The target was the putative prophage protein PSSB64-02, Orf2, from Pseudomonas.

Target sequence: MTGLDPLADWNRRIDDRGSFLAEPEQHRQRLIDLARAALTEGQVCSEEFGEMLELLDCAKIWAEVELAEAEEIGLFVGRTPGEGK

Starting antibody Fv, with VH and VL each numbered sequentially: VH: EVQLVQSGAEVKKPGASVKVSCKASGYSVAVAEIHWVRQAPGQGLEWIGGILPLFGEIKYRQKFQGRVTMTADTSTSTVYMELSSLRSEDTAVYYCARFLQISRPGTSVVASDVWGQGTLVTVSS VL: DVQVTQSPSSLSASVGDRVTITCRSSQSLQDSNGNNYLSWYLHKPGKAPQLLIYEGSSRVSGVPDRFSGSGSGTDFTLTISSLQPEDFATYYCMQGYDYPFTFGQGTKVEIK

Backbone model:
């Protein structure tokens, strides 16, 4: 019955820096879906759900700032740059 | 533009504690990975530890474990490093630095391009 | 802990000279994708360290092209092709492969 515990899945993925840096908005949306499922199944209350969403917003901003700073130092020079910025 | 501004020089006696502040402008420290590096007179650079408040992550070099505490005040966008039980060998310039740790498909980097101006801490009898 | 050792500890050079500084790591700093977790910094008294090279060989935007990094795994080199007056400083390598992050002992480049 693996994969049927949304809160456990959320906890495993919330500090996955690699996934946030690879696709900040996509990873945030996946975790929103897990948080919503955890709320629906009664694993968290509405206050906890709000805190989870605030953390996800901060994590996306963190990833975007990291990628912007990398661009400032030239990390992506000579590659297809972050053209979806 | 991101800047880190540190508190001013401190003079302390052996056995005391010092708390150095590092204020970020341009964004909140809640989403910044701030590390501390020091340089004693005539010595090289020494990494002390780092904090990323967003994920509750704090790491200290083992030799400082038990004497150093790093905290963040996100409402003032300030990180603090407190070093206790000071000894004369703790005399150094202390820098805060924003570390970039990036992992994307095919790219991984750890480095810092944004540093505070440094805080001289002198420990003398 | 991963240890990094620089050579030489100091050197004397004239403006226009080619300068080479090496950094050797006690274990490989290269990940499975070939990325090297080594950076080079310039440091002058009274100033904050300045990042020159990251990922072993990648030059930070705005750093003059006389600075180049090379090497991989355990052996890395910083080269200054034609030393300028502003280049007299102490240079540090740093490994970011594993905690604790560690710096080399420094290489002081002095005017001859």
């Amino acid at each position: 019955m693996t994969g049927l515990d949304p809160l456990a899945d959320w906890n495993r993925r919330i500090d996955d820096r690699g996934s946030f840096l690879a696709e900040p908005e996509q990873h945030r949306q996946r975790l929103i879906d897990l948080a919503r499922a955890a709320l629906t199944e009664g694993q968290v209350c509405s206050e906890e759900f709000g805190e989870m969403l605030e953390l996800l917003d901060c994590a996306k901003i963190w990833a975007e700032v990291e990628l912007a700073e990398a661009e400032e130092i030239g990390l992506f020079v000579g590659r297809t740059p972050g053209e979806g910025k | 533009e991101v800047q880190l501004v540190q508190s001013g020089a401190e003079v302390k006696k052996p056995g005391a504690s010092v708390k150095v502040s590092c204020k970020a402008s341009g964004y909140s420290v809640a989403v910044a990975e701030i590390h501390w590096v020091r340089q004693a007179p005539g010595q090289g650079l020494e990494w002390i530890g780092g904090i990323l408040p967003l994920f509750g992550e704090i790491k200290y070099r083992q030799k400082f474990q038990g004497r150093v505490t790093m905290t963040a005040d996100t409402s003032t966008s300030t990180v603090y490093m407190e070093l206790s039980s000071l000894r004369s060998e703790d005399t150094a310039v202390y820098y805060c630095a924003r570390f970039l740790q990036i992992s994307r498909p095919g790219t991984s980097v750890v480095a810092s391009d944004v540093w505070g101006q440094g805080t001289l801490v002198t420990v003398s009898s | 802990d991963v240890q990094v050792t620089q050579s030489p500890s100091s050197l004397s050079a004239s403006v226009g000279d080619r300068v080479t500084i090496t950094c050797r790591s006690s274990q490989s700093l290269q990940d499975s994708n070939g990325n090297n977790y080594l950076s080079w910094y310039l440091h002058k008294p009274g100033k904050a360290p300045q990042l020159l090279i990251y990922e072993g060989s990648s030059r930070v935007s705005g750093v003059p092209d006389r600075f180049s990094g090379s090497g991989s795994g355990t052996d890395f080199t910083l080269t200054i092709s034609s030393l300028q007056p502003e280049d007299f400083a102490t240079y540090y390598c740093m490994q970011g492969y594993d905690y604790p992050f560690t710096f080399g002992q420094g290489t002081k480049v002095e005017i001859k």

All structures and changes in binding described here were predicted by computation, and none was measured.

## Step 1: VL Tyr54→Gln

The framework mutation VL Tyr54→Gln was predicted to be harmful, and the starting design remained the incumbent. The tyrosine had rested against target Ile73 and Leu75 and hydrogen-bonded to the backbone of Gly74 and Leu75. The variant could not be placed reliably, but glutamine probably lacked the ring's combination of reach and nonpolar surface.

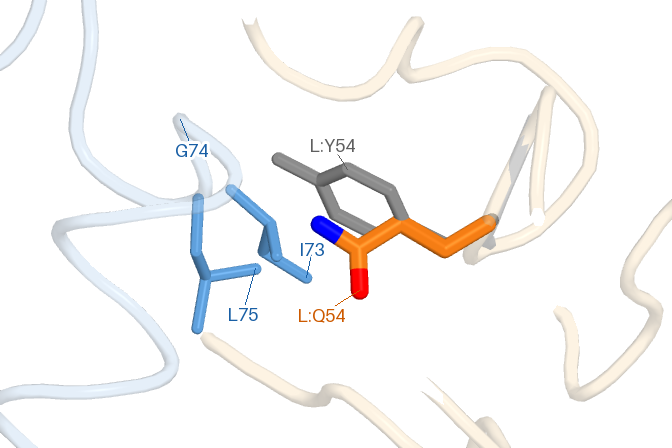
VL Tyr54→Gln overlaid on the incumbent's pose, with the old side chain in gray, the new one in orange and target Ile73, Gly74 and Leu75 in blue. The close-ups each come from a single predicted structure, whose polar contacts are dashed; the text counts only contacts that most of the models share.

## Step 2: VH Arg104→Leu

In CDR-H3, VH Arg104→Leu was predicted to be helpful and was carried forward. Arginine had only grazed target Leu21, Ala22, Leu67 and Phe76, whereas leucine settled against Ala22. This nonpolar patch likely suited a compact hydrocarbon better than a long, charged side chain.

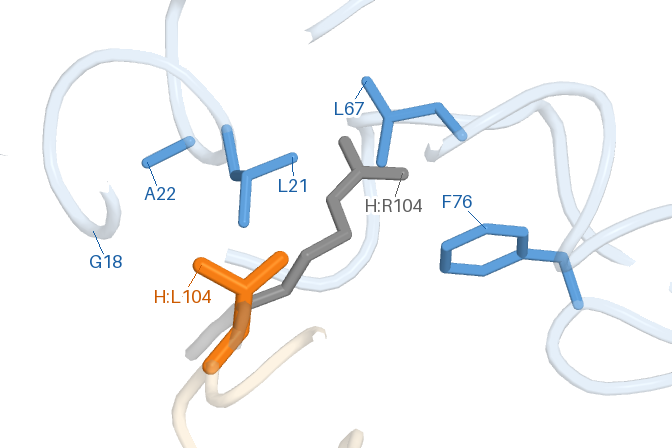
VH Arg104→Leu beside target Leu21, Ala22, Leu67 and Phe76.

## Step 3: VH Pro105→Asn

The neighboring mutation VH Pro105→Asn, predicted to be very harmful, was discarded. Proline had made no stable contact with the target, so contacts did not explain why the variant lacked a reliable binding mode. Its rigid ring may have held the loop in shape.

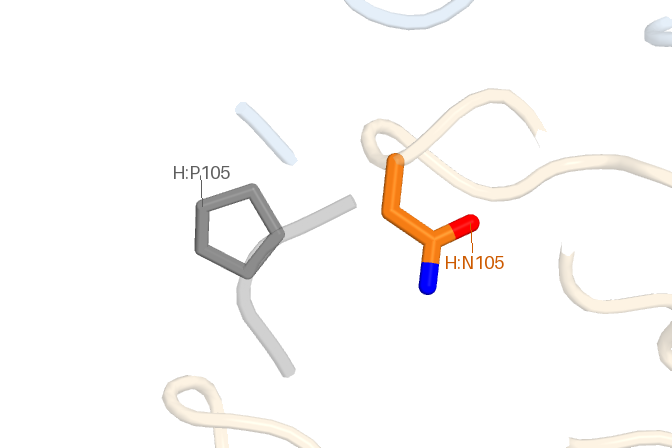
VH Pro105→Asn overlaid on the incumbent's pose, with no target residue near enough to draw.

## Step 4: VH Thr107→Asp

VH Thr107→Asp was predicted to be severely harmful and was dropped. Threonine had lain against target Leu75 and Phe76, and the variant yielded no dependable complex. A short, negatively charged side chain was plausibly costly to desolvate beside these nonpolar residues.

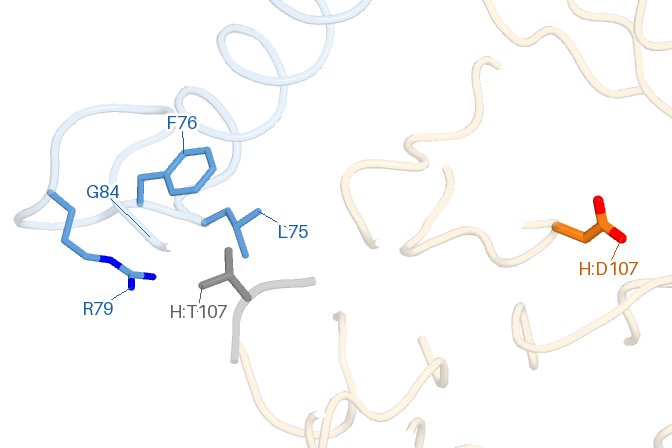
VH Thr107→Asp overlaid on the incumbent's pose near target Leu75, Phe76 and Arg79.

## Step 5: VH Leu54→Met

In CDR-H2, VH Leu54→Met was predicted to be harmless, although it offered no gain and was not kept. Methionine preserved leucine's contacts with target Cys58, Ala59 and Trp62 but lost Leu55, suggesting that this last contact was dispensable.

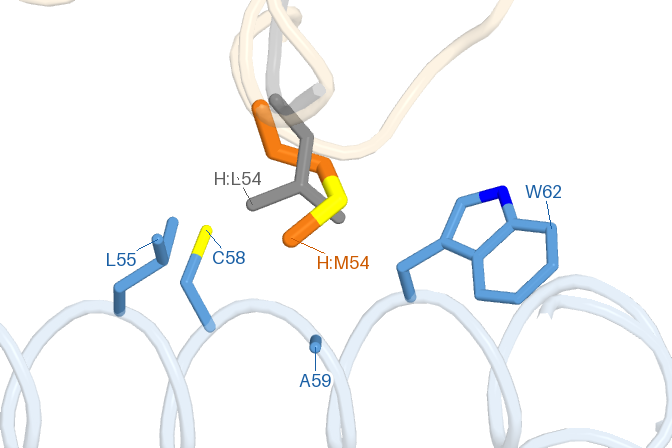
VH Leu54→Met with target Leu55, Cys58, Ala59 and Trp62.

## Step 6: VH Arg98→Trp and Ile102→Phe

Together, VH Arg98→Trp and Ile102→Phe were predicted to be very harmful, and the incumbent stood. The arginine had contacted target Glu69, and the isoleucine Leu21, Glu66, Leu67 and Leu75. The variant's placement was uncertain. Crowding by either ring, or loss of positive charge beside an acidic helix, could have been responsible.

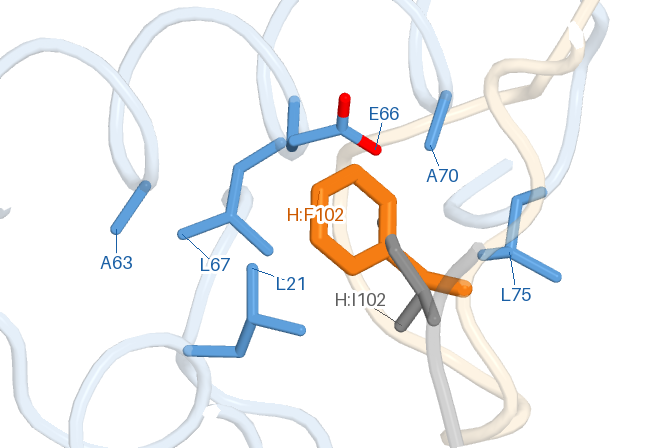
VH Ile102→Phe overlaid on the incumbent's pose among target Leu21, Glu66, Leu67 and Leu75.

## Step 7: VH Ser108→Asp

Predicted to be harmful, VH Ser108→Asp was set aside. Serine had merely brushed target Leu75, and aspartate made no lasting contact. The contacts explained little, though added negative charge may have been unfavorable against this acidic target.

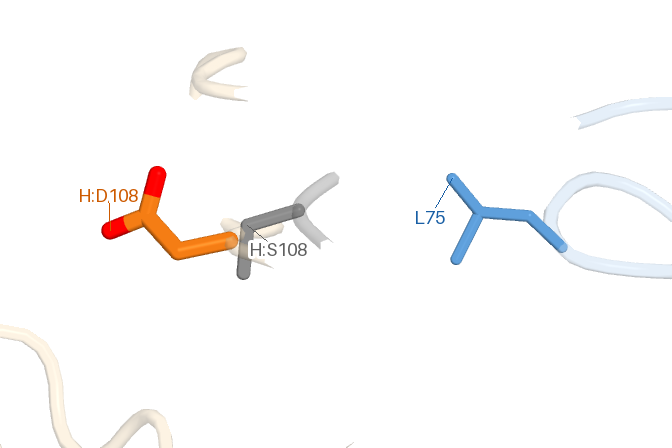
VH Ser108→Asp near target Leu75.

## Step 8: VH Phe55→Met and VL Tyr54→Met

The pairing of VH Phe55→Met with VL Tyr54→Met was predicted to be strongly harmful, and neither was retained. The phenylalanine had engaged target Asp15, Arg17, Ala59 and Trp62, while the tyrosine had held the Ile73 to Leu75 segment. No trustworthy arrangement emerged for the variant. Methionine offered neither a flat ring nor a hydroxyl, but the effects of the two mutations could not be separated.

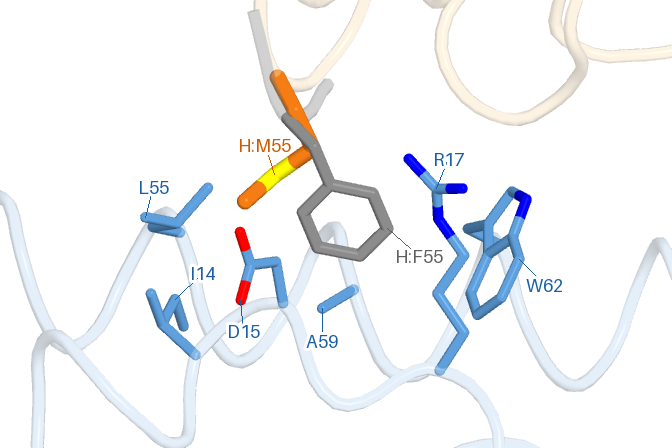
VH Phe55→Met overlaid on the incumbent's pose with target Asp15, Arg17, Ala59 and Trp62.

## Step 9: VH Ile102→Leu

VH Ile102→Leu was predicted to be harmless and left the incumbent in place. Leucine still met target Leu21 and Glu66, though no longer Leu67 or Leu75. The site apparently tolerated different branching in an aliphatic side chain of the same size.

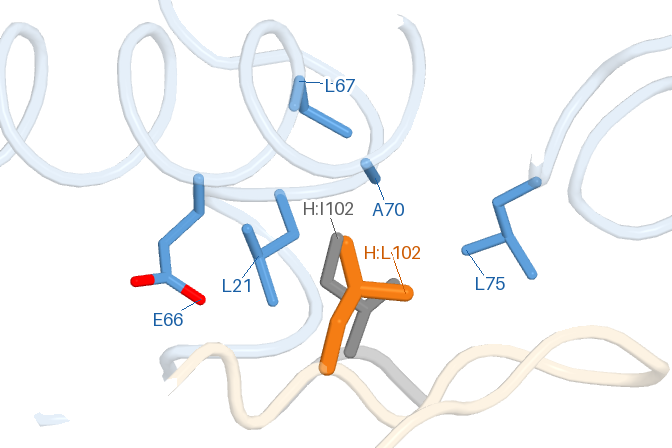
VH Ile102→Leu among target Leu21, Glu66, Leu67 and Leu75.

## Step 10: VH Ala30→Arg

The CDR-H1 mutation VH Ala30→Arg was predicted to be helpful and entered the incumbent. Alanine had had no consistent partner, whereas arginine reached target Cys58, which VH Val31 now also contacted. Greater length and a positive charge near an acidic helix may both have contributed.

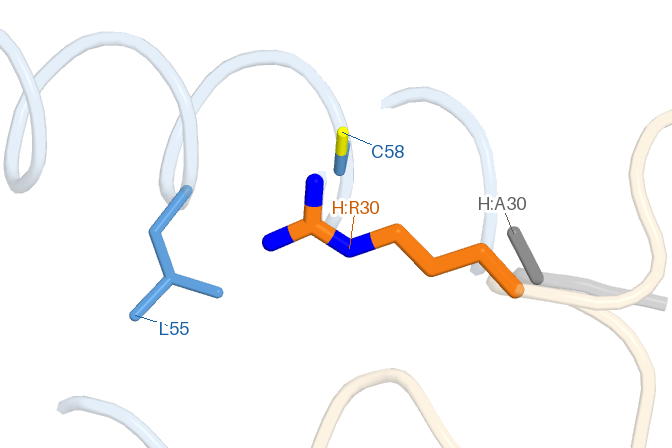
VH Ala30→Arg beside target Leu55 and Cys58.

## Step 11: VH Leu100→His

VH Leu100→His was predicted to be very harmful and was not adopted. Leucine had leaned on target Glu66 and Glu69, while histidine engaged only Glu66, adding a hydrogen bond. Although some contacts formed elsewhere, the backbone hydrogen bond from VH Gln101 to target Glu66 disappeared, as did CDR-H1 packing against target Val65 and Cys58. The new bond seemingly came at the expense of the wider fit.

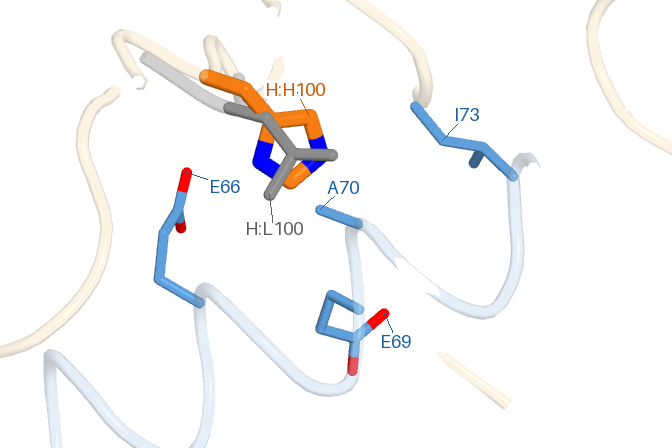
VH Leu100→His with target Glu66, Glu69, Ala70 and Ile73.

## Step 12: VH Val109→Tyr and VL Ser61→Thr

In combination, VH Val109→Tyr and VL Ser61→Thr were predicted to be severely harmful, so both were dropped. Valine had skimmed target Ile73 and Leu75, whereas tyrosine pressed on Leu75 and hydrogen-bonded to the Phe76 backbone. Serine had bonded to the backbone of target Ile73 and Gly74, but threonine held only Gly74. Despite gains elsewhere, VH Val31, Ile102 and Thr107 lost contacts, suggesting a shift that either mutation could have caused.

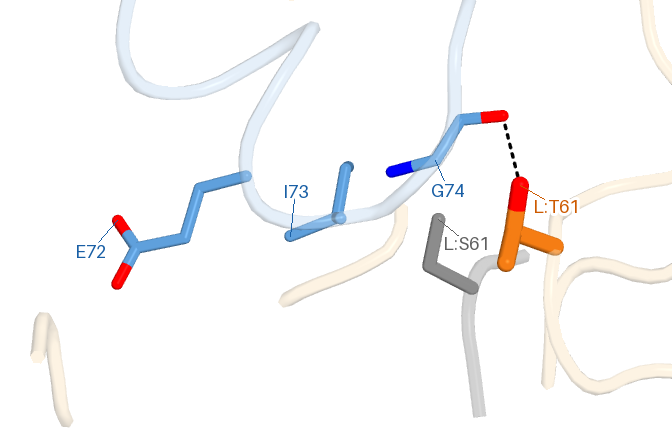
VL Ser61→Thr beside target Glu72, Ile73 and Gly74.

## Step 13: VH Leu54→Val

VH Leu54→Val, predicted to be helpful, gave a new incumbent. Valine kept target Cys58, Ala59 and Trp62 and gave up Leu55, just as methionine had, so direct contacts did not explain the gain. Its smaller size may have let the helix seat better, since VH Val31 now reached target Ile61 and the VH Arg98 salt bridge moved from target Glu66 to Glu69.

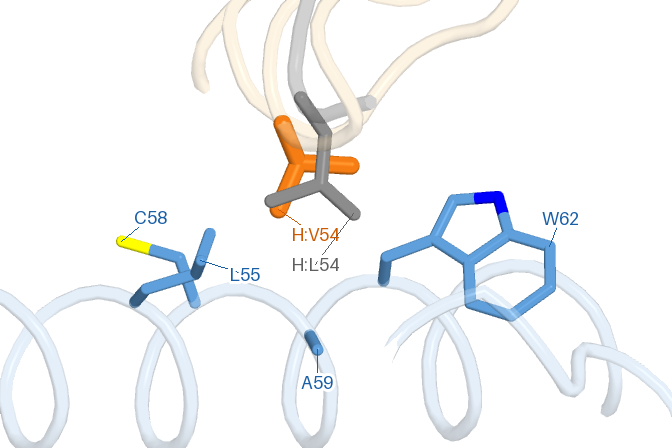
VH Leu54→Val with target Leu55, Cys58, Ala59 and Trp62.

## Step 14: VH Ala32→Leu and Asp113→Lys

VH Ala32→Leu and Asp113→Lys were jointly predicted to be helpful, and both were carried forward. Leucine lightly touched target Val65, where alanine had made no regular contact. Lysine kept aspartate's packing against target Ile73 without placing a like charge beside Glu69, and VH Arg98 regained its salt bridge to target Glu66. Relief of repulsion was a plausible cause, but neither mutation was tested alone.

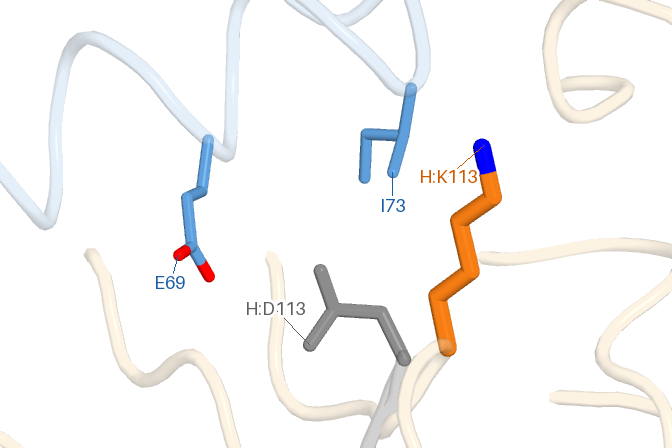
VH Asp113→Lys near target Glu69 and Ile73.

## Step 15: VH Tyr27→Pro

The mutation VH Tyr27→Pro was predicted to be harmless, and the incumbent was unchanged. Proline rested on target Val65 as tyrosine had, implying that this contact needed no aromatic ring.

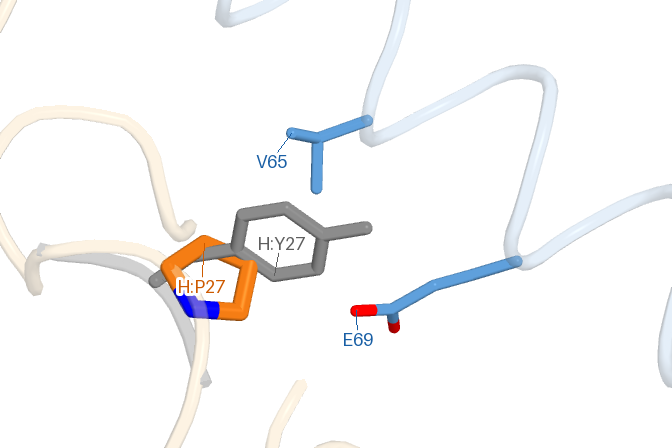
VH Tyr27→Pro beside target Val65 and Glu69.

## Step 16: VH Thr107→Arg

VH Thr107→Arg was predicted to be harmless but did not displace the incumbent. Arginine retained target Leu75 and Phe76 and also reached Arg79. Unlike aspartate, it could presumably cover the nonpolar patch with its aliphatic stem while holding its charge farther away.

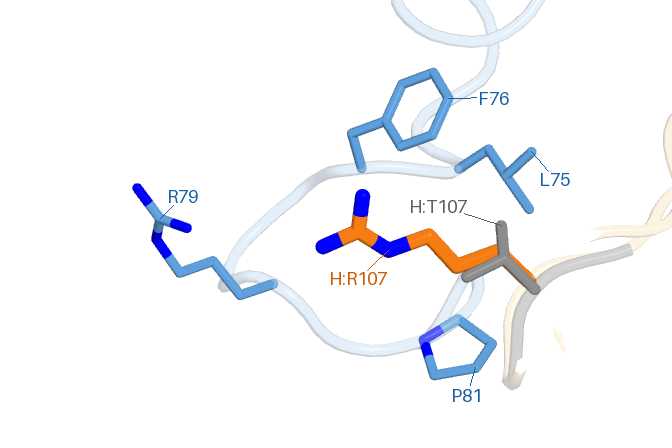
VH Thr107→Arg with target Leu75, Phe76, Arg79 and Pro81.

## Step 17: VH Phe55→Gln

Predicted to be harmful, VH Phe55→Gln was not retained. Glutamine exchanged the ring's packing against target Arg17, Ala59 and Trp62 for a hydrogen bond to Asp15 and contact with Leu55. The salt bridge from VH Glu57 to target Arg17 was also lost. The polar bond apparently could not replace the aromatic surface.

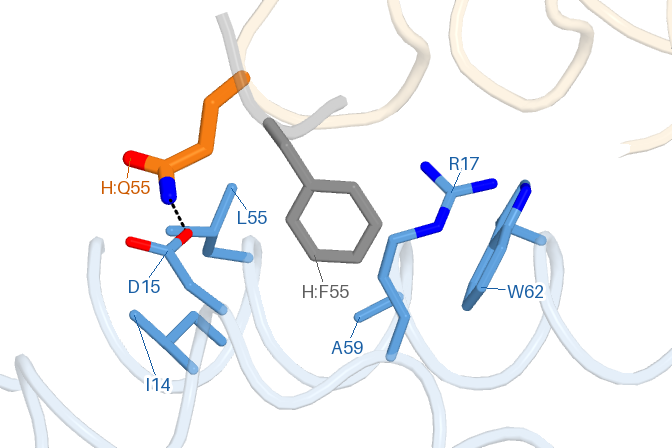
VH Phe55→Gln among target Asp15, Arg17, Leu55, Ala59 and Trp62.

## Step 18: VH Thr107→Val and Val109→Leu

As a pair, VH Thr107→Val and Val109→Leu were predicted to be harmless, and the incumbent stayed. The new valine kept target Leu75 but lost Phe76, while leucine turned a glancing contact into packing against Ala70, Ile73 and Leu75. Further losses, including the hydrogen bond from VL Tyr54 to target Gly74, may have offset that gain.

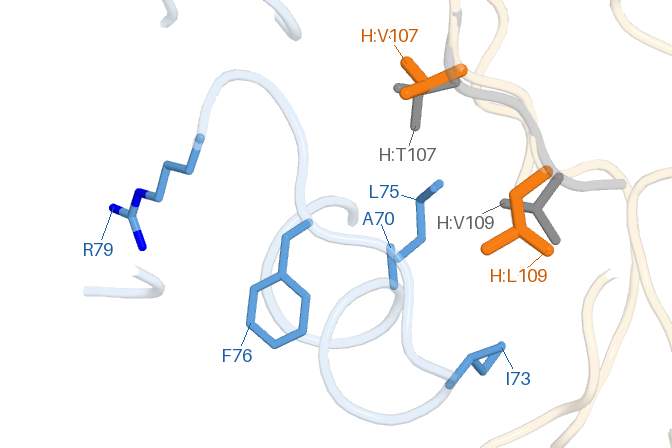
VH Thr107→Val and Val109→Leu with target Ala70, Ile73, Leu75 and Phe76.

## What the predictions favored

The best design was that of step 14, carrying VH Ala30→Arg, Ala32→Leu, Leu54→Val, Arg104→Leu and Asp113→Lys. It was predicted to bind far better than the starting design, and its interface was modelled with confidence.

Final sequence: VH: EVQLVQSGAEVKKPGASVKVSCKASGYSVRVLEIHWVRQAPGQGLEWIGGILPVFGEIKYRQKFQGRVTMTADTSTSTVYMELSSLRSEDTAVYYCARFLQISLPGTSVVASKVWGQGTLVTVSS VL: DVQVTQSPSSLSASVGDRVTITCRSSQSLQDSNGNNYLSWYLHKPGKAPQLLIYEGSSRVSGVPDRFSGSGSGTDFTLTISSLQPEDFATYYCMQGYDYPFTFGQGTKVEIK

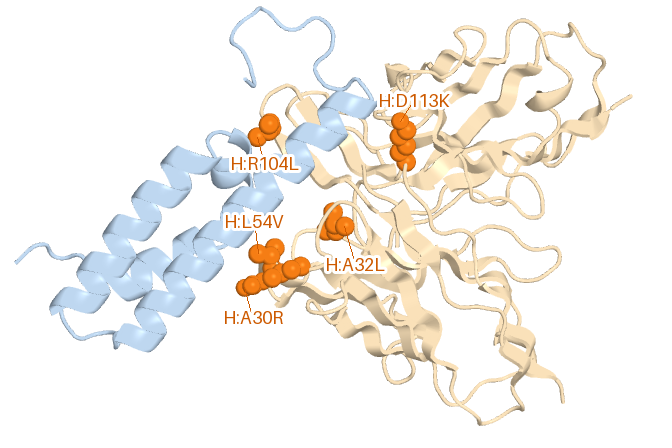
The final complex, with the target in pale blue, the binder in pale orange and side chains that differ from the start as orange spheres.

Along the target helix from Glu54 to Ile73, the predictions favored nonpolar packing flanked by positive charge. VH Val31, Leu52, a compact Val54 and an aromatic Phe55 gathered around target Trp62, while VH Leu100 lay across Glu66 and Glu69. Salt bridges joined VH Arg30 to target Glu54 and VH Arg98 to target Glu66 and Glu69. On a neighboring helix, target Arg17 paired with VH Glu57, and target Leu21 suited aliphatic residues at VH 102 and 104. Target Ile73 to Phe76 was held by packing and backbone hydrogen bonds from VL Tyr54 and Ser61, supported by VL Val60 and VH Thr107 and Lys113.

VH 27 and 107 allowed some variation. The predictions disfavored aspartate at VH 107 or 108, polar replacements for VH Phe55, VH Leu100 or VL Tyr54, and asparagine in place of VH Pro105. Larger aromatic residues at VH 98, 102 and 109 also fared poorly, although each was tested only alongside another mutation.